# Reworking a nanobody on the nucleotide-loop face of gluconokinase

## The starting design and how it sits

The target is gluconokinase from *Thalassospira*, an enzyme that uses ATP to phosphorylate gluconate. The binder is a nanobody (VHH) of 117 residues. Both chains are numbered sequentially, so binder positions do not follow an antibody numbering scheme.

Target sequence: MAGGLAIKAEFVIVMGVSGSGKTAVAKGLASIMNGVWLDADDYHPPQNVENMRNGIPLDDEMRWPWLASLGAAAKEVAHGIEPNHVSPKIFIACSALKRRYRDFLRDHMAPVTFVFLDGSREVIRSRLDRRVGHFMPPGLLDSQLADLEPLGPDEISVTVSIDAPIEAVVSTAAARLAAGEIDSPSTKTHNTAGKPVTQGEDR

Starting binder sequence: QVQLVESGGGLVQPGGSLRLSCAASRSIPFAKTAGWYRQAPGKERESVASHFSNGETNYADSVKGRFTISRDNAKNTVYLQMNSLKPEDTAVYYCTTIRLDSDSESWGQGTQVTVSS

Computed backbone of the complex, before any changes:
Amino acid sequence: MAGGLAIKAEFVIVMGVSGSGKTAVAKGLASIMNGVWLDADDYHPPQNVENMRNGIPLDDEMRWPWLASLGAAAKEVAHGIEPNHVSPKIFIACSALKRRYRDFLRDHMAPVTFVFLDGSREVIRSRLDRRVGHFMPPGLLDSQLADLEPLGPDEISVTVSIDAPIEAVVSTAAARLAAGEIDSPSTKTHNTAGKPVTQGEDR
Amino acid sequence: QVQLVESGGGLVQPGGSLRLSCAASRSIPFAKTAGWYRQAPGKERESVASHFSNGETNYADSVKGRFTISRDNAKNTVYLQMNSLKPEDTAVYYCTTIRLDSDSESWGQGTQVTVSS
Repeated sequence: MAGGLAIKAEFVIVMGVSGSGKTAVAKGLASIMNGVWLDADDYHPPQNVENMRNGIPLDDEMRWPWLASLGAAAKEVAHGIEPNHVSPKIFIACSALKRRYRDFLRDHMAPVTFVFLDGSREVIRSRLDRRVGHFMPPGLLDSQLADLEPLGPDEISVTVSIDAPIEAVVSTAAARLAAGEIDSPSTKTHNTAGKPVTQGEDR
Repeated sequence: QVQLVESGGGLVQPGGSLRLSCAASRSIPFAKTAGWYRQAPGKERESVASHFSNGETNYADSVKGRFTISRDNAKNTVYLQMNSLKPEDTAVYYCTTIRLDSDSESWGQGTQVTVSS
């Protein structure tokens, strides 16, 4: 666009449970789409670091300053992107499992598209087994799957199956982002167990 | 970004001991898993010992009772105490961490352990 409008950066949160490949996909997307990527774990505030060093697990009191710090960093990076960068995107590896965390992120960086790395327990276990000796602490995968709240129709998202080689996951996500092909609202109102969820449950 | 620096490798006689250290540039309490892998020439990399954020540990069957993993969160350091070393333990030992939220993996450059007379 000649002479008038700056292209605003788009924020892309690569989300999913532990073992879904968030970092690998965020890095891959940044590489092939000429963007930058951020690891949410780089932005824990110093007080959170000290609390966790003393055995206090991450809770929502600690999570909000963390996500705020992530949002500030993402906006700072966006400010530094060259004005002539075509379709500048900032990819962020962050689990973002609950709706309230996603709402917070959307309030602290905008616009946001969520890339959801969708995999069954079995697929995620298989990927961890291929990493030879790497596995999650007992019960963590189950608790994260239970924590995961499906993306709603008002959340702009791209759902990608992780039941494929990492390169295919990255290229599928990249192609959909480049084409602006986001998930249909009707797709997001159905739960992953195949049961439709009625819109407007208080009818 | 977590940077990992291993130390403590070397040449030791069978039955001897070594203590490996892995210093992390960022807080180990962020590590969901911290651990040690090893790779002998011509073999696949294998897990040796893992220390989870909940305090639990896991060991390869071949090292149980001889090796002990521990963490010092205040020093951002993971240790591997290796006792009763055998020639089969000869390998490059790698420190690794998996981060709390993103599952990002970090690996050290490795330290050589050689067990021979």

Structures and outcomes here are computed, not measured: the effect of each change is inferred from how a structure prediction model rates the interface. Whether any of these designs really binds is unknown.

In the starting model, CDR3 does most of the polar work. Binder R99 forms salt bridges with target D39 and D42, D103 pairs with target K22 beside the glycine-rich loop, and E105 pairs with target R131. D101 and S102 bond with target residues around D41 and S95. CDR1 lays P29 and F30 over target H44, V49, M52 and R53, while CDR2 rests F52 on target F135 and P137. Framework residue Y37 reaches target V132 and H134.

Each step below is compared with the parent sequence, meaning the best design so far.

## F30L + T96S + I98W + D103N

This step touches CDR1 once and CDR3 three times. In the parent sequence, F30 packs against target H44, V49 and M52, and T96 and I98 both lean on H134. D103 carries the most: a salt bridge with K22 and side-chain hydrogen bonds to S18 and the backbone of G19.

The combination is predicted to be highly damaging, and the parent sequence stands. The model finds no settled placement, so there are no new contacts to read. One plausible factor is that asparagine has no charge to offer K22, but four changes came together.

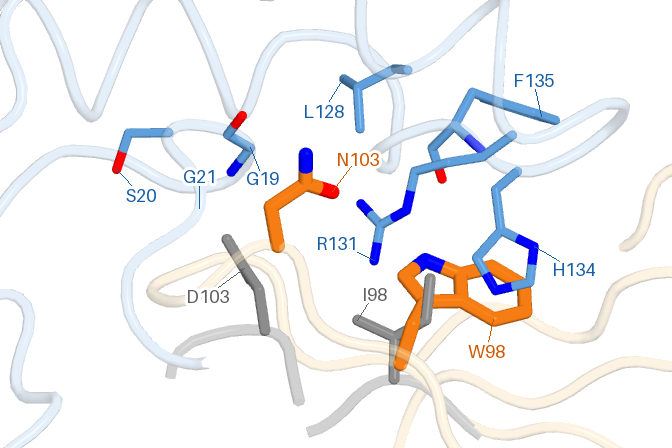
Old side chains in gray and new ones in orange for D103N and I98W, laid onto the parent's pose, with target residues including G19, R131 and H134 in blue. Dashes in these pictures mark polar contacts in a single prediction; the text follows the consensus of the predictions, so the two can differ.

## T33F + I98V + R99H

T33 in CDR1 only grazes target F135 and P137, and I98 rests on H134. R99 holds salt bridges with target D39 and D42 and also bonds to the backbone of D41.

This variant underperforms in silico by a wide margin, so none of it is kept. Again the model does not settle on a pose. Histidine is usually much less positively charged than arginine, which probably weakens the match to this acidic patch; the shares of T33F and I98V cannot be separated.

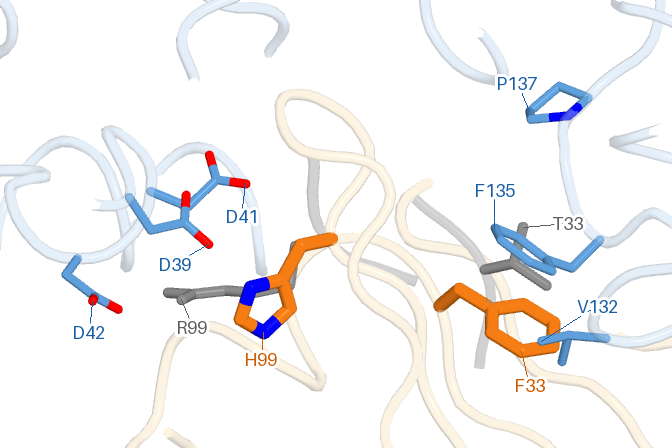
R99H and T33F, with target D39, D41, D42, V132, F135 and P137.

## F52M + R99E + E105D

F52 in CDR2 packs on target F135 and P137. R99 faces the acidic patch described above, and E105, at the far end of CDR3, makes a salt bridge with target R131.

Predicted affinity decreases sharply, and the parent sequence is unchanged. No reliable placement emerges. The likeliest problem is R99E, which sets a negative charge against D39 and D42, though the other two changes may contribute.

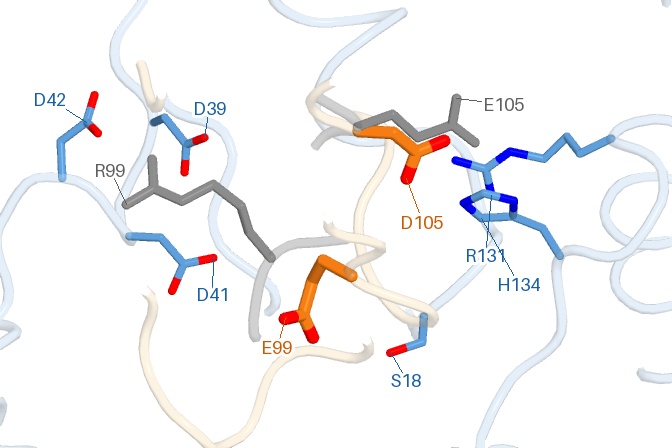
R99E and E105D laid onto the parent's pose, with target residues including D39, D41, D42 and R131.

## I98N + D103L + S104R

All three changes fall in CDR3. I98 covers target H134, D103 binds K22 and the neighboring loop, and S104 packs on T23.

By the model, this version is far less likely to bind, and it is set aside without a dependable pose. Leucine cannot form D103's salt bridge, and S104R adds a positive charge close to K22. Either could hurt, and the step does not say which does.

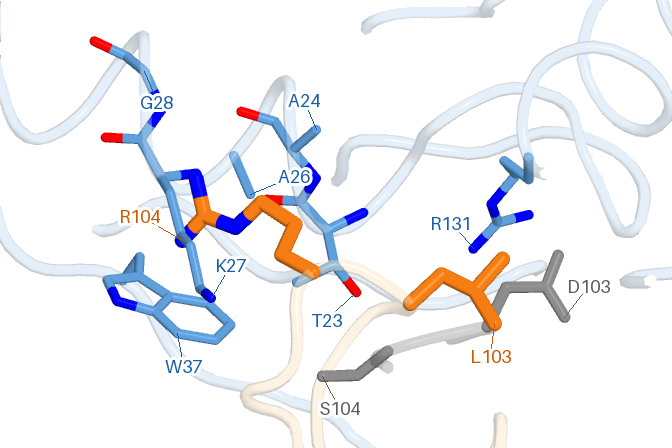
D103L and S104R laid onto the parent's pose, with target residues including T23, K27 and R131.

## D101Y + D103N

D101 packs on target W66 and S95, and its side chain hydrogen-bonds to S95, including the backbone there. Its own backbone bonds to K22 and D41. D103 is again the partner of K22.

The pair is expected to be a much weaker binder, so both aspartates stay. The interface is not confidently placed. Both changes remove a negative charge, and tyrosine is also far bulkier than the aspartate it replaces, which may be hard to fit here.

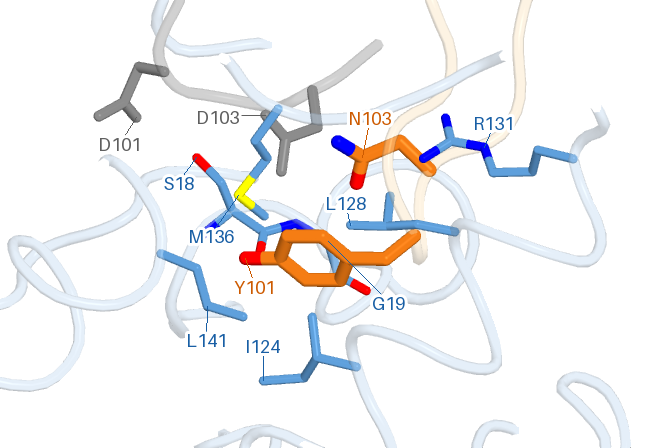
D101Y and D103N laid onto the parent's pose, with target residues including S18, G19, R131 and M136.

## S27K + S50Y + D103N

S27 in CDR1 and S50 in CDR2 are peripheral in this model, brushing target V49 and G133 respectively. D103 keeps its salt bridge with K22.

Predicted binding falls heavily, and the parent sequence carries on. With no trustworthy pose, the cause remains open. Loss of the charge at 103 fits the result, but the much larger side chain at 50 could matter as well.

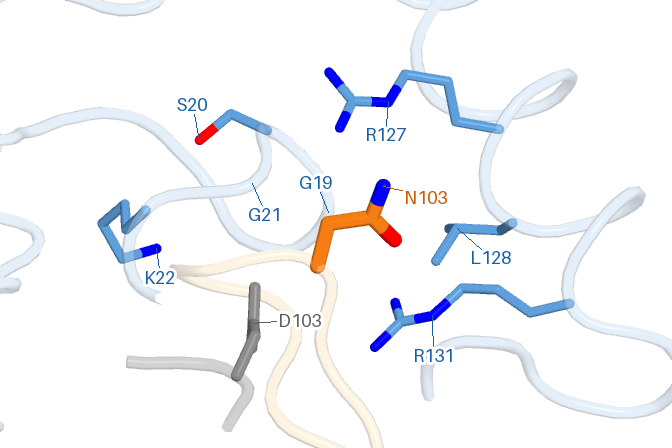
D103N laid onto the parent's pose, with target residues including G19, S20, G21, K22 and R131.

## R26L + S50E + E56K + S104F

R26 lies near target D42, S50 near G133 and E56 near P138, all with only slight contact. S104 packs more firmly on T23.

The set is predicted to be severely damaging, and nothing is carried forward. The model offers no firm pose. Phenylalanine is much larger than serine and may crowd the space beside T23, but three other changes, each altering charge, prevent a clean assignment.

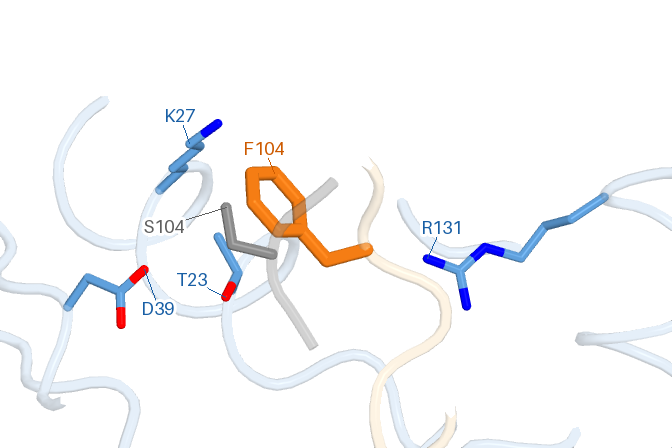
S104F laid onto the parent's pose, with target T23, K27, D39 and R131.

## P29V + E56S

P29 in CDR1 packs on target M52 and R53. E56 in CDR2 only skims P138.

This variant outperforms the parent sequence in silico, and both changes are carried forward. V29 keeps M52 and R53 and adds V49, while S56 makes no steady contact. Binder K32 also gains packing on target M136. The extra nonpolar contact at V49 is a reasonable explanation, although the effect of E56S is not isolated.

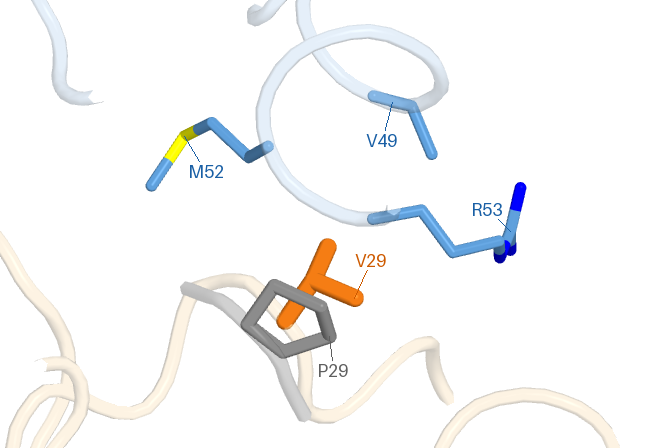
P29V, with target V49, M52 and R53.

## F30M + G35F + L100I

F30 now packs on target H44, N48, V49 and M52. G35 makes no steady contact. L100 packs on L58, and its backbone bonds to D41.

The combination is expected to be a far weaker binder, and the parent sequence is retained. The pose shifts: M30 merely grazes R53, F35 packs on F135, and I100 trades L58 for H44 and M52. Binder R26 loses its salt bridge with D42, and K32 loses S18 and M136. Losing the broad aromatic face at 30 probably contributes.

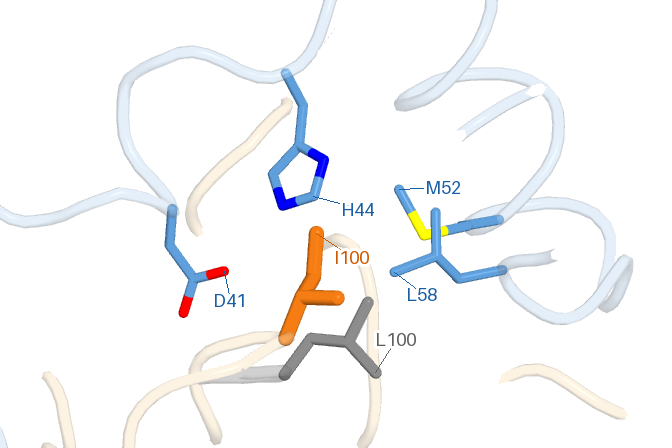
L100I, with target D41, H44, M52 and L58.

## S53I + N54D + D101E

S53 and N54 in CDR2 have no steady contacts. D101 packs on target W66 and S95 and forms the S95 hydrogen bonds described earlier.

Predicted affinity increases, and all three changes join the parent sequence. I53 packs on M52, while D54 still touches nothing steadily. E101 keeps its bonds to S95 and its packing on W66. Nearby, S102 gains a backbone pairing with T23 and packing on A93. Glutamate probably works here because it preserves the acid, but the gain belongs to the set.

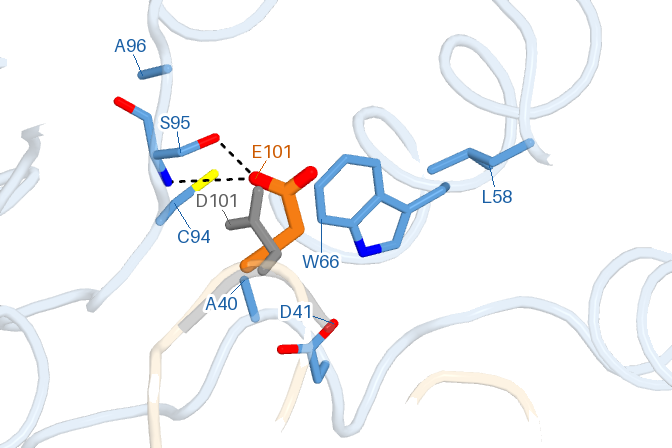
D101E, with target residues including D41, W66, C94 and S95.

## A31V + K32L + T33V + Y59M

K32 hydrogen-bonds to target S18 and packs on F135. T33 also packs on F135, and its side chain bonds to that residue's backbone. A31 and Y59 make no steady contact.

The step is predicted to be advantageous, and all four changes are kept. L32 packs on M136 and V33 on V132; V31 remains free and M59 only grazes H134. Binder Y37 gains bonds to the backbone of R131 and G133, although I53 loses M52. Nonpolar side chains at 32 and 33 seem to suit this surface, as an inference from the group.

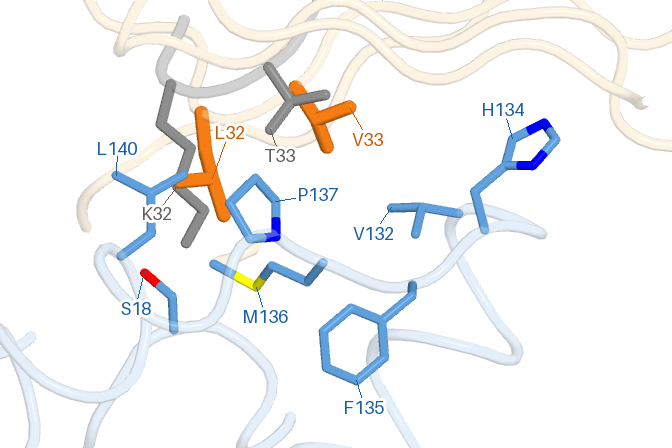
K32L and T33V, with target residues including S18, V132, F135 and M136.

## F30I + D103E

F30 now spans target H44, N48, V49, M52 and L58. D103 has a salt bridge with K22 and side-chain bonds to the backbone of G19, S20, G21 and K22.

The model rates this as far less likely to bind, so F30 and D103 remain. I30 keeps H44 and M52 and adds D41, but loses N48, V49 and L58. E103 keeps the K22 salt bridge and adds one with R131. Charge at 103 therefore does not explain the drop; the reduced contact at 30 might.

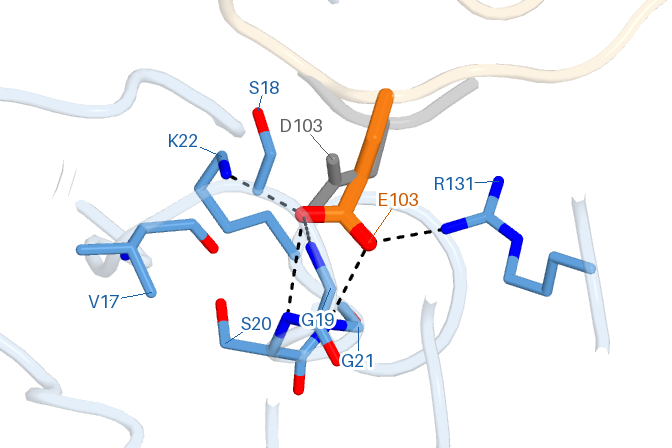
D103E, with target residues including S18, G19, S20, G21, K22 and R131.

## R26N + V29L + F52I + D103Q

R26 makes a salt bridge with target D42, and V29 packs on V49, M52 and R53. F52 covers M136, P137 and L140, and D103 holds the K22 loop.

This version underperforms by a large margin in silico and is dropped. The pose shifts. N26 keeps only a hydrogen bond to D42, L29 loses V49, I52 retains P137 alone, and Q103 touches only S18. The uncharged glutamine cannot replace the K22 salt bridge, which is one likely loss among several.

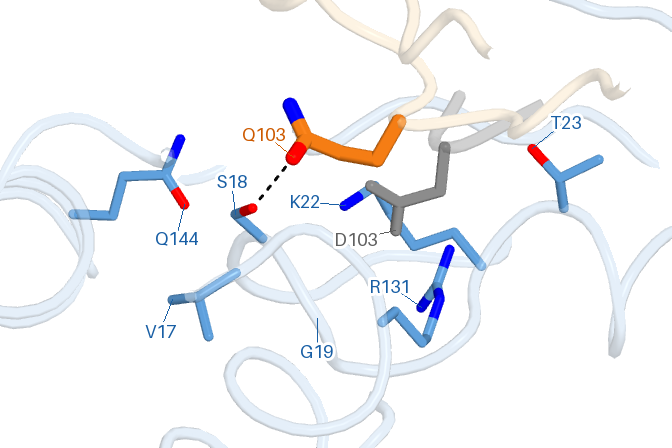
D103Q, with target residues including S18, G19, K22, T23 and R131.

## S50V + N58T + S102I

S50's side chain bonds to the backbone of target V132, and N58's to that of F135, while N58 also packs on H134. S102 bonds through its side chain to D39 and D41, pairs by backbone with T23 and packs on A93.

Predicted affinity drops steeply, and the parent sequence is kept. V50 packs on V132 and H134, T58 keeps only H134, and I102 retains T23 and A93 but loses D39 and D41. All three positions lose side-chain hydrogen bonds, which likely outweighs the added packing.

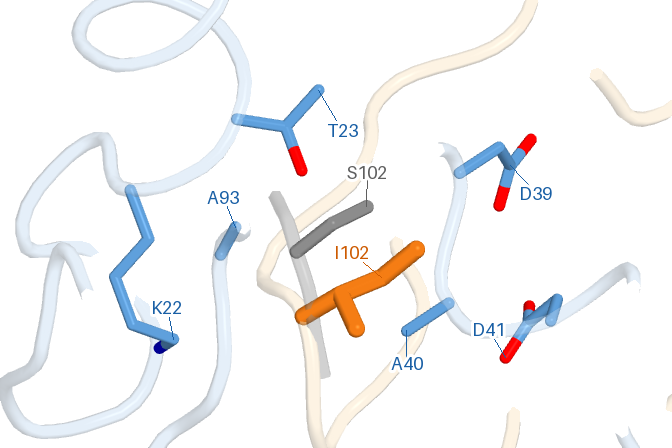
S102I, with target K22, T23, D39, A40, D41 and A93.

## L32P + S102T + D103Y

L32 packs on target M136. S102 and D103 make the polar contacts already described, around D39, D41 and the K22 loop.

The combination is predicted to be strongly damaging, and none of it is adopted. No confident arrangement results. Tyrosine lacks the negative charge that D103 presents to K22, which may account for part of the loss; proline's effect on CDR1 is not isolated.

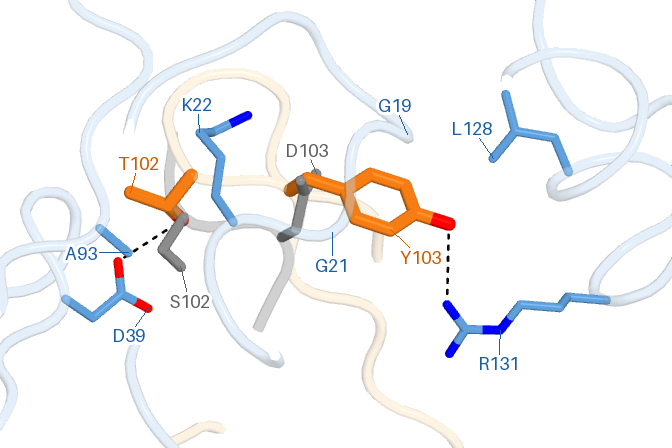
D103Y and S102T, with target residues including G19, K22, D39, A93 and R131.

## The final design

The best design is the parent sequence as it stands after A31V + K32L + T33V + Y59M, also carrying P29V, E56S, S53I, N54D and D101E. It is predicted to be a far stronger binder than the starting design, with a confidently modelled interface.

Final binder sequence: QVQLVESGGGLVQPGGSLRLSCAASRSIVFVLVAGWYRQAPGKERESVASHFIDGSTNMADSVKGRFTISRDNAKNTVYLQMNSLKPEDTAVYYCTTIRLESDSESWGQGTQVTVSS

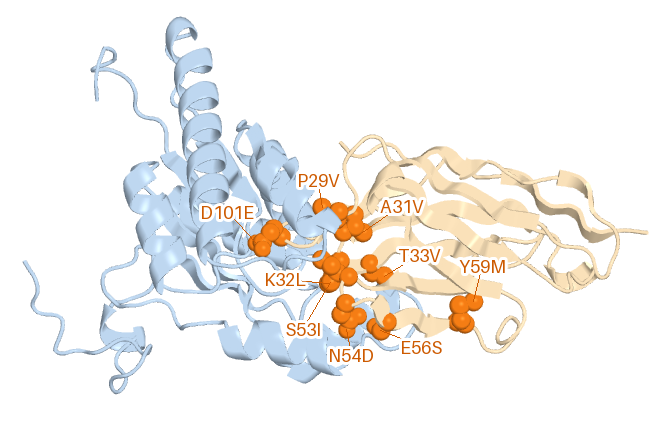
The whole final complex, with the target in pale blue, the binder in pale orange and the side chains that differ from the start as orange spheres.

## What this target wants from a binder

The predictions favor a CDR3 whose charges match the target's. Position 99 calls for a positive side chain facing D39 and D42; histidine and glutamate both appear only in much weaker combinations. Position 103 favors aspartate beside K22: every replacement tried, even glutamate, comes in a losing set, though never alone. Position 101 accepts glutamate in a winning set, whereas tyrosine appears in a losing one. Serine at 102 can bond to D39 and D41, and small serine at 104 looks safer than arginine or phenylalanine.

CDR1 favors nonpolar contact: valine at 29, phenylalanine at 30 over H44, V49 and M52, then leucine at 32 and valine at 33 over M136 and V132. Leucine, methionine and isoleucine at 30 all occur in losing sets. In CDR2, phenylalanine at 52 and polar S50 and N58 are the choices to keep.

Above all, avoid placing negative charge against D39 and D42, or giving up the acid that faces K22. Because most changes were tested in groups, these preferences are best checked one substitution at a time.